# Editing a minibinder against a DYW domain-containing protein

The target, a DYW domain-containing protein from Pentapetalae (possibly one domain of it): MGDKSHPETKDIYQYLDGLMWRCKEAGYAPLPESAMHELEEEEREYALRYHSEKLAVAFGLMKTSHGTALKIVKNLRICEDCHSAIKFISAVTNREIIIRDKLRFHHFREGSCSCLDYW

The starting minibinder, 78 residues long: QEEEEEEFELSPEAKKLIKELIKDYIDGKGPYERDGIKMYVFHYEENDISVALVSFKNKNGDEIIVPIDNPKEYLKEQ

Co-folded model of the target and the binder:
């Protein structure tokens, strides 16, 4: 049932879908890039939902116990949509998420980021 | 502090292993695991785009996760 490459990818997709539903109920609204203006709203949300930052957070939440901070390293700046989404994820899951992007640490906790939204 | 920075630092060796894992994926040479570093690939058939997550444990035993948008671009920029 899960030995084609890494069986966990399906579970990660499913977990992330649940997280994003909870975030939308809490007020999260996708922040699409300018190149997405031509897409229908549902297509834009789908394209943004599976950005690598979001998948990494879902994977980390699945693999660590509550009370443990997630530790993520990204070689580029976090995109605006993912930054917004991760703030909501930290609130709805009550988890601390620490991302070191190209320039700085972002500590997401209780719906806010240590960068105060300036990165 | 010094210790926190070291926790999140990607060594040149880790970066090289990540590039090798991406090449393995492109060549269809699974499994995607080298020297304790694992890679998970998510493929979006609609746009034929791939996203990767690389996972390993640092010196303190903490799980470190490295998300990679568009793995092929990672090869070019490194």
């Amino acid at each position: 049932m899960g030995d084609k490459s890494h069986p966990e990818t399906k579970d990660i997709y499913q977990y992330l879908d649940g997280l994003m539903w909870r975030c939308k109920e809490a007020g999260y609204a996708p922040l699409p890039e300018s190149a997405m203006h031509e897409l229908e709203e549902e297509e834009r949300e789908y394209a943004l939902r599976y950005h690598s930052e979001k998948l990494a957070v879902a994977f980390g939440l699945m693999k660590t116990s509550h009370g443990t901070a997630l530790k993520i390293v990204k070689n580029l700046r976090i995109c605006e949509d993912c930054h917004s989404a991760i703030k909501f994820i930290s609130a709805v899951t009550n988890r601390e998420i620490i991302i070191r992007d190209k320039l700085r640490f972002h500590h997401f906790r209780e719906g806010s980021c240590s960068c105060l939204d300036y990165w | 502090q010094e210790e926190e920075e070291e926790e999140f630092e990607l060594s040149p060796e880790a970066k090289k292993l990540i590039k090798e894992l991406i090449k393995d994926y492109i060549d269809g040479k699974g499994p995607y695991e080298r020297d304790g570093i694992k890679m998970y690939v998510f493929h979006y058939e609609e746009n034929d785009i791939s996203v990767a997550l690389v996972s390993f444990k640092n010196k303190n035993g903490d799980e470190i996760i490295v998300p990679i948008d568009n793995p092929k671009e990672y090869l070019k920029e490194q």

The binder's third strand pairs with the target strand carrying K71 and V73. On one side, the binder's sheet covers a helical target surface that includes I12, L55, A56 and F59. On the other, its first helix lies against target I98, R100 and F105. Every structure and outcome here comes from computation, not from measurement.

## The target's N-terminal loop

Problem: What does G30F do in a binder loop?

Solution: G30F is predicted to improve binding. The glycine has no steady partner, whereas the phenylalanine rests against target S5 and H6. The ring probably helps by covering surface that glycine cannot reach. This edit is carried forward in the best design so far.

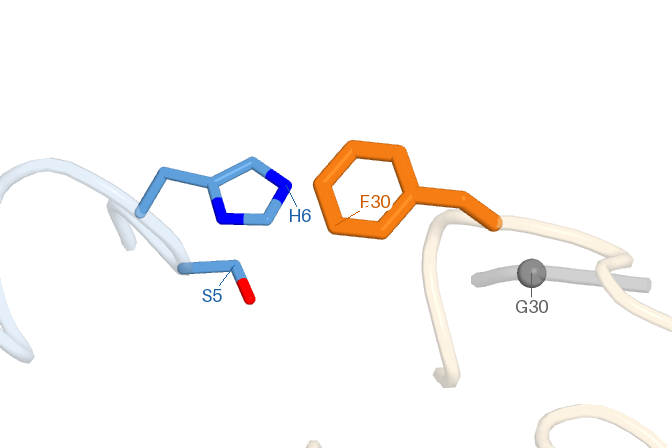
G30F beside target S5 and H6, with the old residue in gray, the new side chain in orange and target residues in blue. The close-ups each come from a single predicted structure, whose polar contacts are dashed; only those that persist from model to model count as bonds in the text.

## The binder's first helix and sheet

Problem: How does E4L, early in the first helix, affect the design?

Solution: Computed binding stays about the same, and E4L is set aside. Both side chains lie against target F105, but leucine cannot keep the glutamate's hydrogen bond to target H107. That bond appears dispensable.

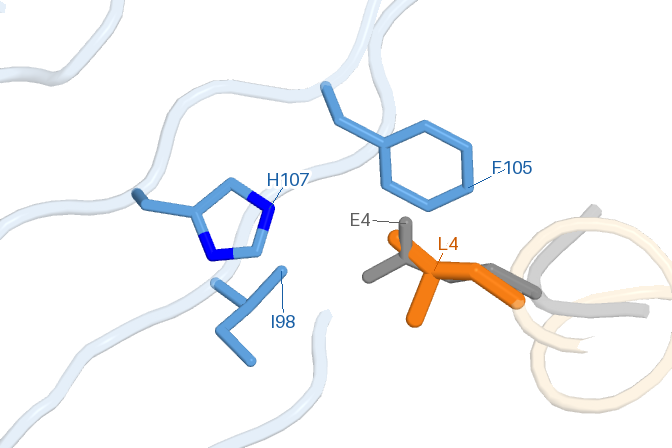
E4L with target I98, F105 and H107.

Problem: What follows from F8Y/D69W, in the first helix and third strand?

Solution: The modelled interaction gets far weaker, and both edits are dropped. Binder F8 sits in a largely nonpolar patch around target V73, I98 and F105. Tyrosine stays there, but loses target I72 and brings in a polar hydroxyl. Tryptophan at 69 only grazes target S52, giving up the aspartate's hydrogen bond to it and its salt bridge with target K74. Either edit, or both, could be responsible.

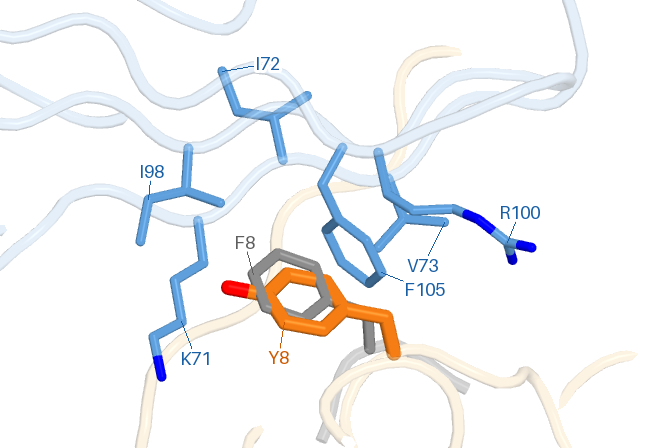
F8Y among target K71, I72, V73, I98, R100 and F105.

Problem: How does F8I/Y40R, in the first helix and first strand, compare with the best design so far?

Solution: Predicted binding is essentially unchanged, so neither edit is kept. The smaller isoleucine loses target I72 and R100 but holds the rest of the patch. Arginine at 40 still touches target F59 and replaces a hydrogen bond to target E8 with a salt bridge, though it nears the like charge of target K63. The edits may each be tolerated, or may offset one another.

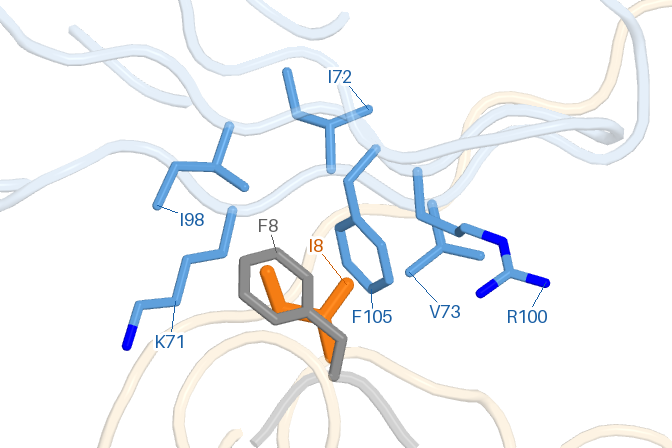
F8I among target K71, I72, V73, I98, R100 and F105.

Problem: What happens with E5A/F8W, both in the first helix?

Solution: Computed binding goes down, and the pair is discarded. Alanine still touches target F105 and tryptophan keeps most of the phenylalanine's neighbours, but the binder shifts. Its E4 leaves target F105 and H107, and its E7 loses a salt bridge with target K71. The larger ring may fit poorly, although its effect cannot be separated from that of E5A.

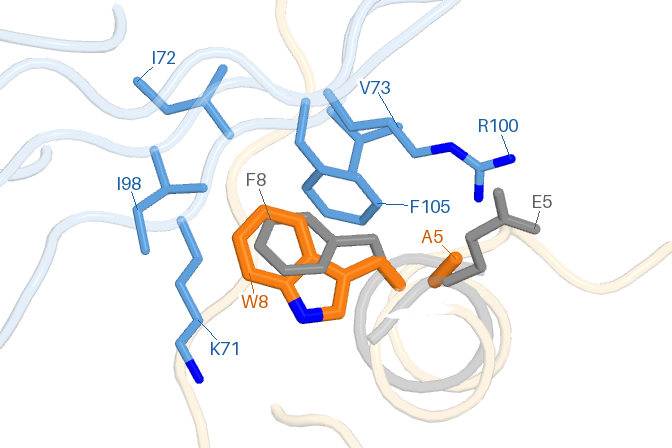
E5A/F8W with target K71, V73, I98, R100 and F105.

Problem: What is the effect of Y44D/D69F, in the first and third strands?

Solution: Y44D/D69F is predicted to impair binding and is not kept. Binder Y44 lies against target Y46 and R49, while aspartate scarcely reaches Y46. Phenylalanine at 69 touches target S52 but can neither hydrogen-bond to it nor pair with target K74. Losing these polar links is a plausible cost, shared with the design containing D69W, though neither design isolates it.

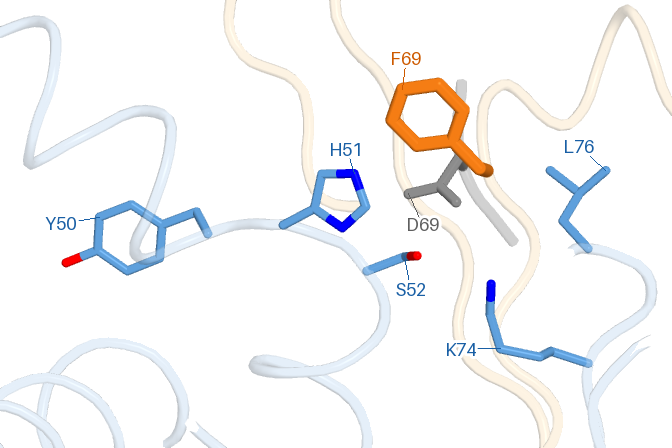
D69F with target Y50, H51, S52, K74 and L76.

## Around the target's helical face

Problem: Does I26E/E33V, in the second helix and the following loop, change anything?

Solution: The modelled interaction is about as strong as before, and the edits are left out. Neither position holds a steady target contact before or after, which may be why exchanging charged and nonpolar side chains matters little here.

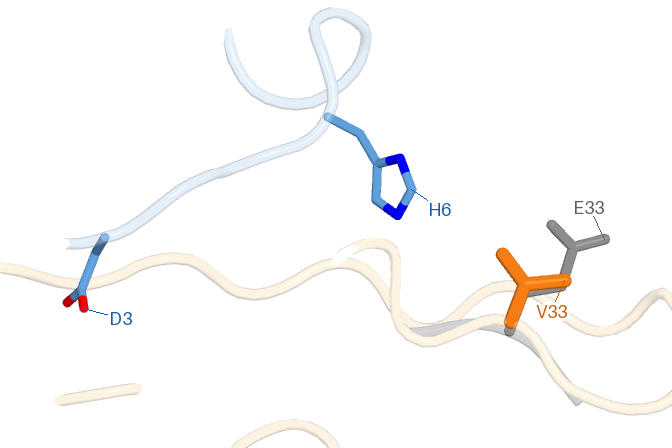
E33V with target D3 and H6.

Problem: How does F30I/F42M, in a loop and the first strand, fare?

Solution: The modelled interaction gets weaker, so both phenylalanines stay. Isoleucine at 30 loses the ring's hold on target S5 and H6. Methionine at 42 keeps target T9, Y13 and L55 but loses I12. Broad rings may cover these surfaces better, though the cost cannot be assigned to one edit.

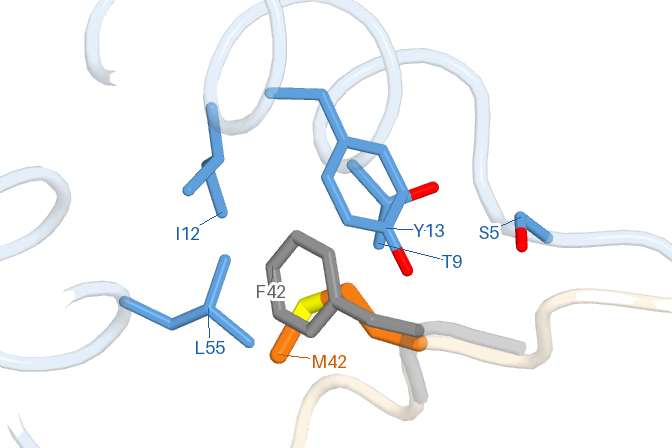
F42M with target S5, T9, I12, Y13 and L55.

Problem: What does H43E do in the first strand?

Solution: Computed binding holds level, and H43E is not adopted. Histidine and glutamate alike only brush target Y13. Neighbouring side chains in a strand point opposite ways, so with binder F42 facing the target, position 43 probably faces mostly away.

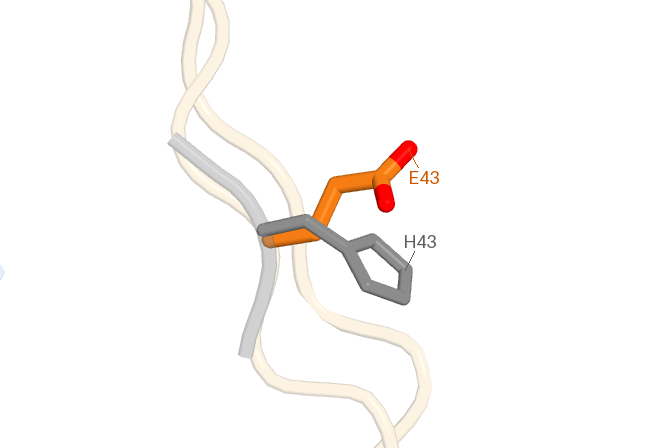
H43E, with no target residue close enough to be drawn.

Problem: What comes of E63P, in the third strand?

Solution: E63P makes no appreciable difference to predicted binding and is set aside. The glutamate only skims target K71, and proline skims K71 and T64, while binder D62 stops packing against K71. Proline often disrupts strands, but this position may lie far enough from the pairing at binder I65 to tolerate it.

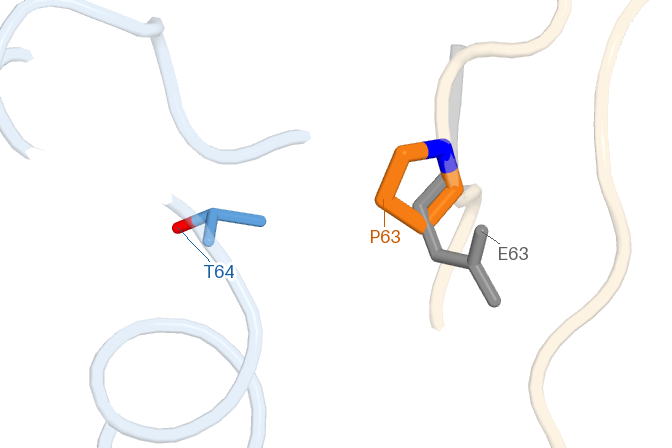
E63P beside target T64.

Problem: How does the design respond to Y44K, in the first strand?

Solution: Computed binding is much the same, and tyrosine stays. Lysine gives up the ring's contacts with target Y46 and R49. Elsewhere, binder F30 leaves target S5 and H6, while binder Y25 and Y32 gain hydrogen bonds to the backbone of that target loop, perhaps compensating. The ring at 44 seems dispensable, which casts more suspicion on D69F in Y44D/D69F, although aspartate and lysine need not behave alike.

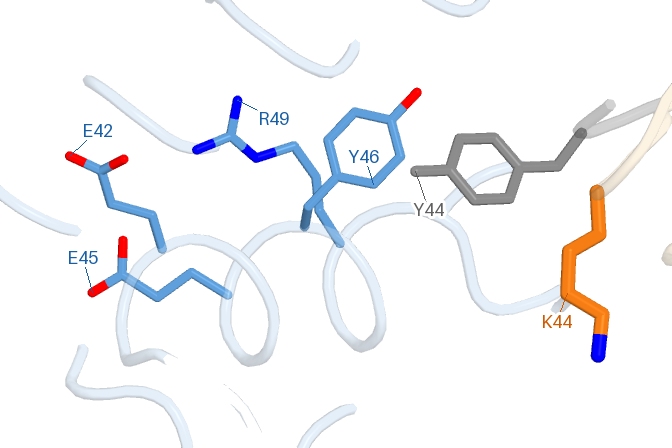
Y44K with target E42, E45, Y46 and R49.

Problem: What results from E5D/V41S, in the first helix and first strand?

Solution: The pair is predicted to impair binding and is dropped. The shorter aspartate nearly loses target F105. Valine at 41 has only a faint contact with target T9, and serine adds equally faint ones with K4, S5 and H6, while binder F30 comes off that loop. Reduced packing or serine's lower preference for strands could contribute, but the cause is unresolved.

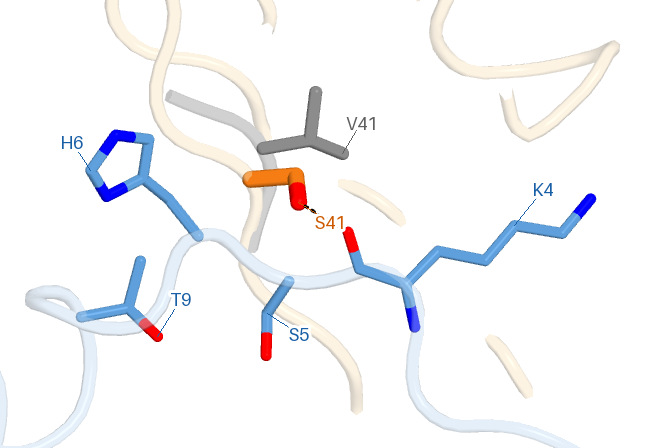
V41S with target K4, S5, H6 and T9.

## The paired strands and the loop after the binder's first strand

Problem: What does I65R do in the third strand?

Solution: Computed binding goes down sharply, and isoleucine is retained. Binder I65 nestles against target A56 and F59 while its backbone hydrogen-bonds to target K71 and V73. With arginine, the binder cannot be placed reliably, so its new contacts are unknown. A long, charged side chain probably cannot be accommodated in this nonpolar spot.

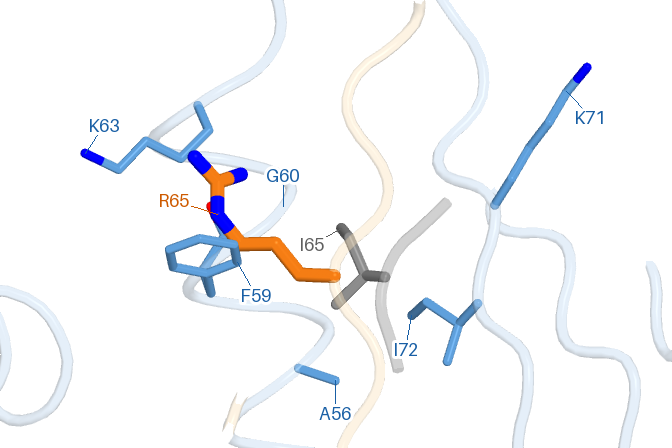
I65R laid onto the earlier design's pose, with target A56, F59, G60, K63, K71 and I72.

Problem: How does H43E/N47D, in the first strand and the loop after it, compare?

Solution: The modelled interaction shows little change, and neither edit is carried forward. Position 43 again only brushes target Y13, and aspartate at 47 loses the asparagine's contact with target Y46. That contact may be minor, or offset by a new salt bridge between binder E63 and target K63.

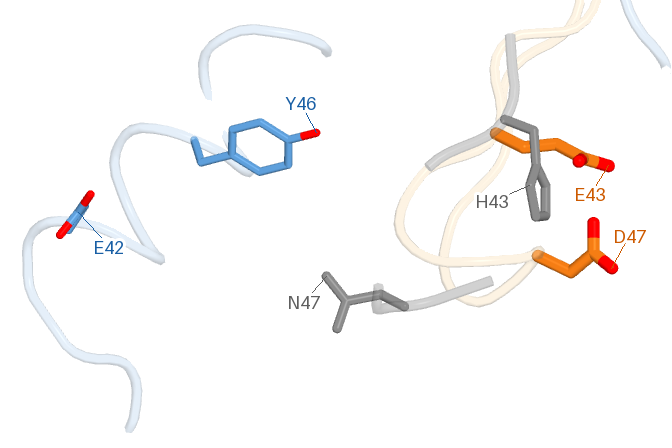
H43E/N47D with target E42 and Y46.

Problem: What happens with E4L/P67A, in the first helix and third strand?

Solution: Computed binding goes up, and both edits join G30F in the best design so far. Leucine again keeps target F105 and loses the bond to H107. Proline at 67 lies against target S52, A56, I72 and K74. Alanine keeps only K74 among these, but forms backbone hydrogen bonds with target V73 and N75. Since E4L alone made little difference, P67A is the likely source of the gain: unlike proline, alanine has a backbone NH with which to extend the strand pairing.

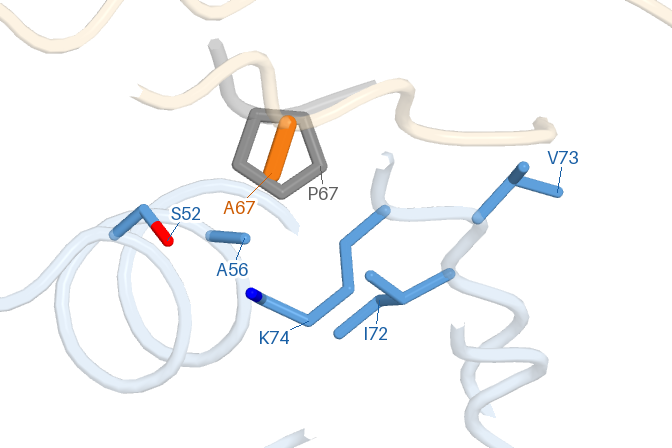
P67A with target S52, A56, I72, V73 and K74.

Problem: What is the effect of N47G, in the loop after the first strand?

Solution: The modelled interaction gets weaker, and asparagine stays. It only grazes target A47, and glycine has no steady partner, so local contacts explain little. Farther off, binder F30 loses target S5 and H6, and binder Y32 trades a backbone hydrogen bond to H6 for packing. Added flexibility from glycine is one possible cause.

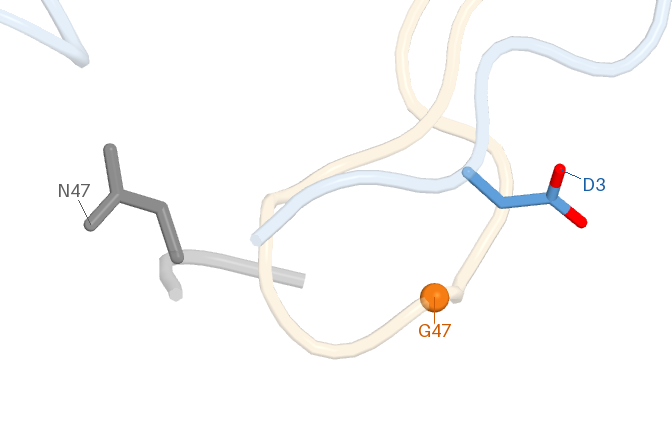
N47G with target D3, the old binder laid onto the new pose.

## The whole interface

The best design overall carries E4L/G30F/P67A and is predicted to bind better than the start, with a confidently modelled interface: QEELEEEFELSPEAKKLIKELIKDYIDGKFPYERDGIKMYVFHYEENDISVALVSFKNKNGDEIIVAIDNPKEYLKEQ

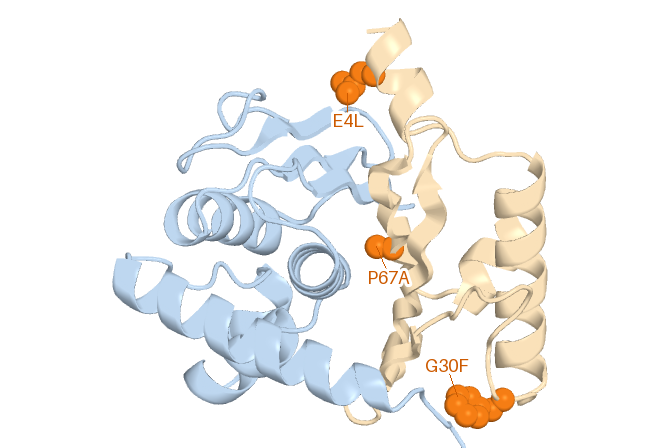
The final complex, with the target in pale blue, the binder in pale orange and side chains that differ from the start as orange spheres.

The predictions favor a binder strand that pairs with target K71, V73 and N75. It needs a nonpolar side chain such as isoleucine at binder 65, against target A56 and F59, and does better with alanine than proline at 67. Aspartate at 69 suits target S52 and K74, although it is only ever replaced alongside another edit.

On either side, the predictions favor nonpolar cover: binder F8 on the patch around target V73, I98 and F105, where isoleucine may also serve, and binder Y40, F42 and L53 on the target's helices. Phenylalanine is preferred at binder 30, near target S5 and H6, though its contact comes and goes. Binder positions 4, 26, 33, 43 and 63 look tolerant of the edits tried.

The predictions argue against arginine at binder 65 and glycine at 47. Less certainly, because the edits come in pairs, they also disfavor aromatics at 69, tyrosine or tryptophan at 8, and the combinations F30I/F42M and E5D/V41S.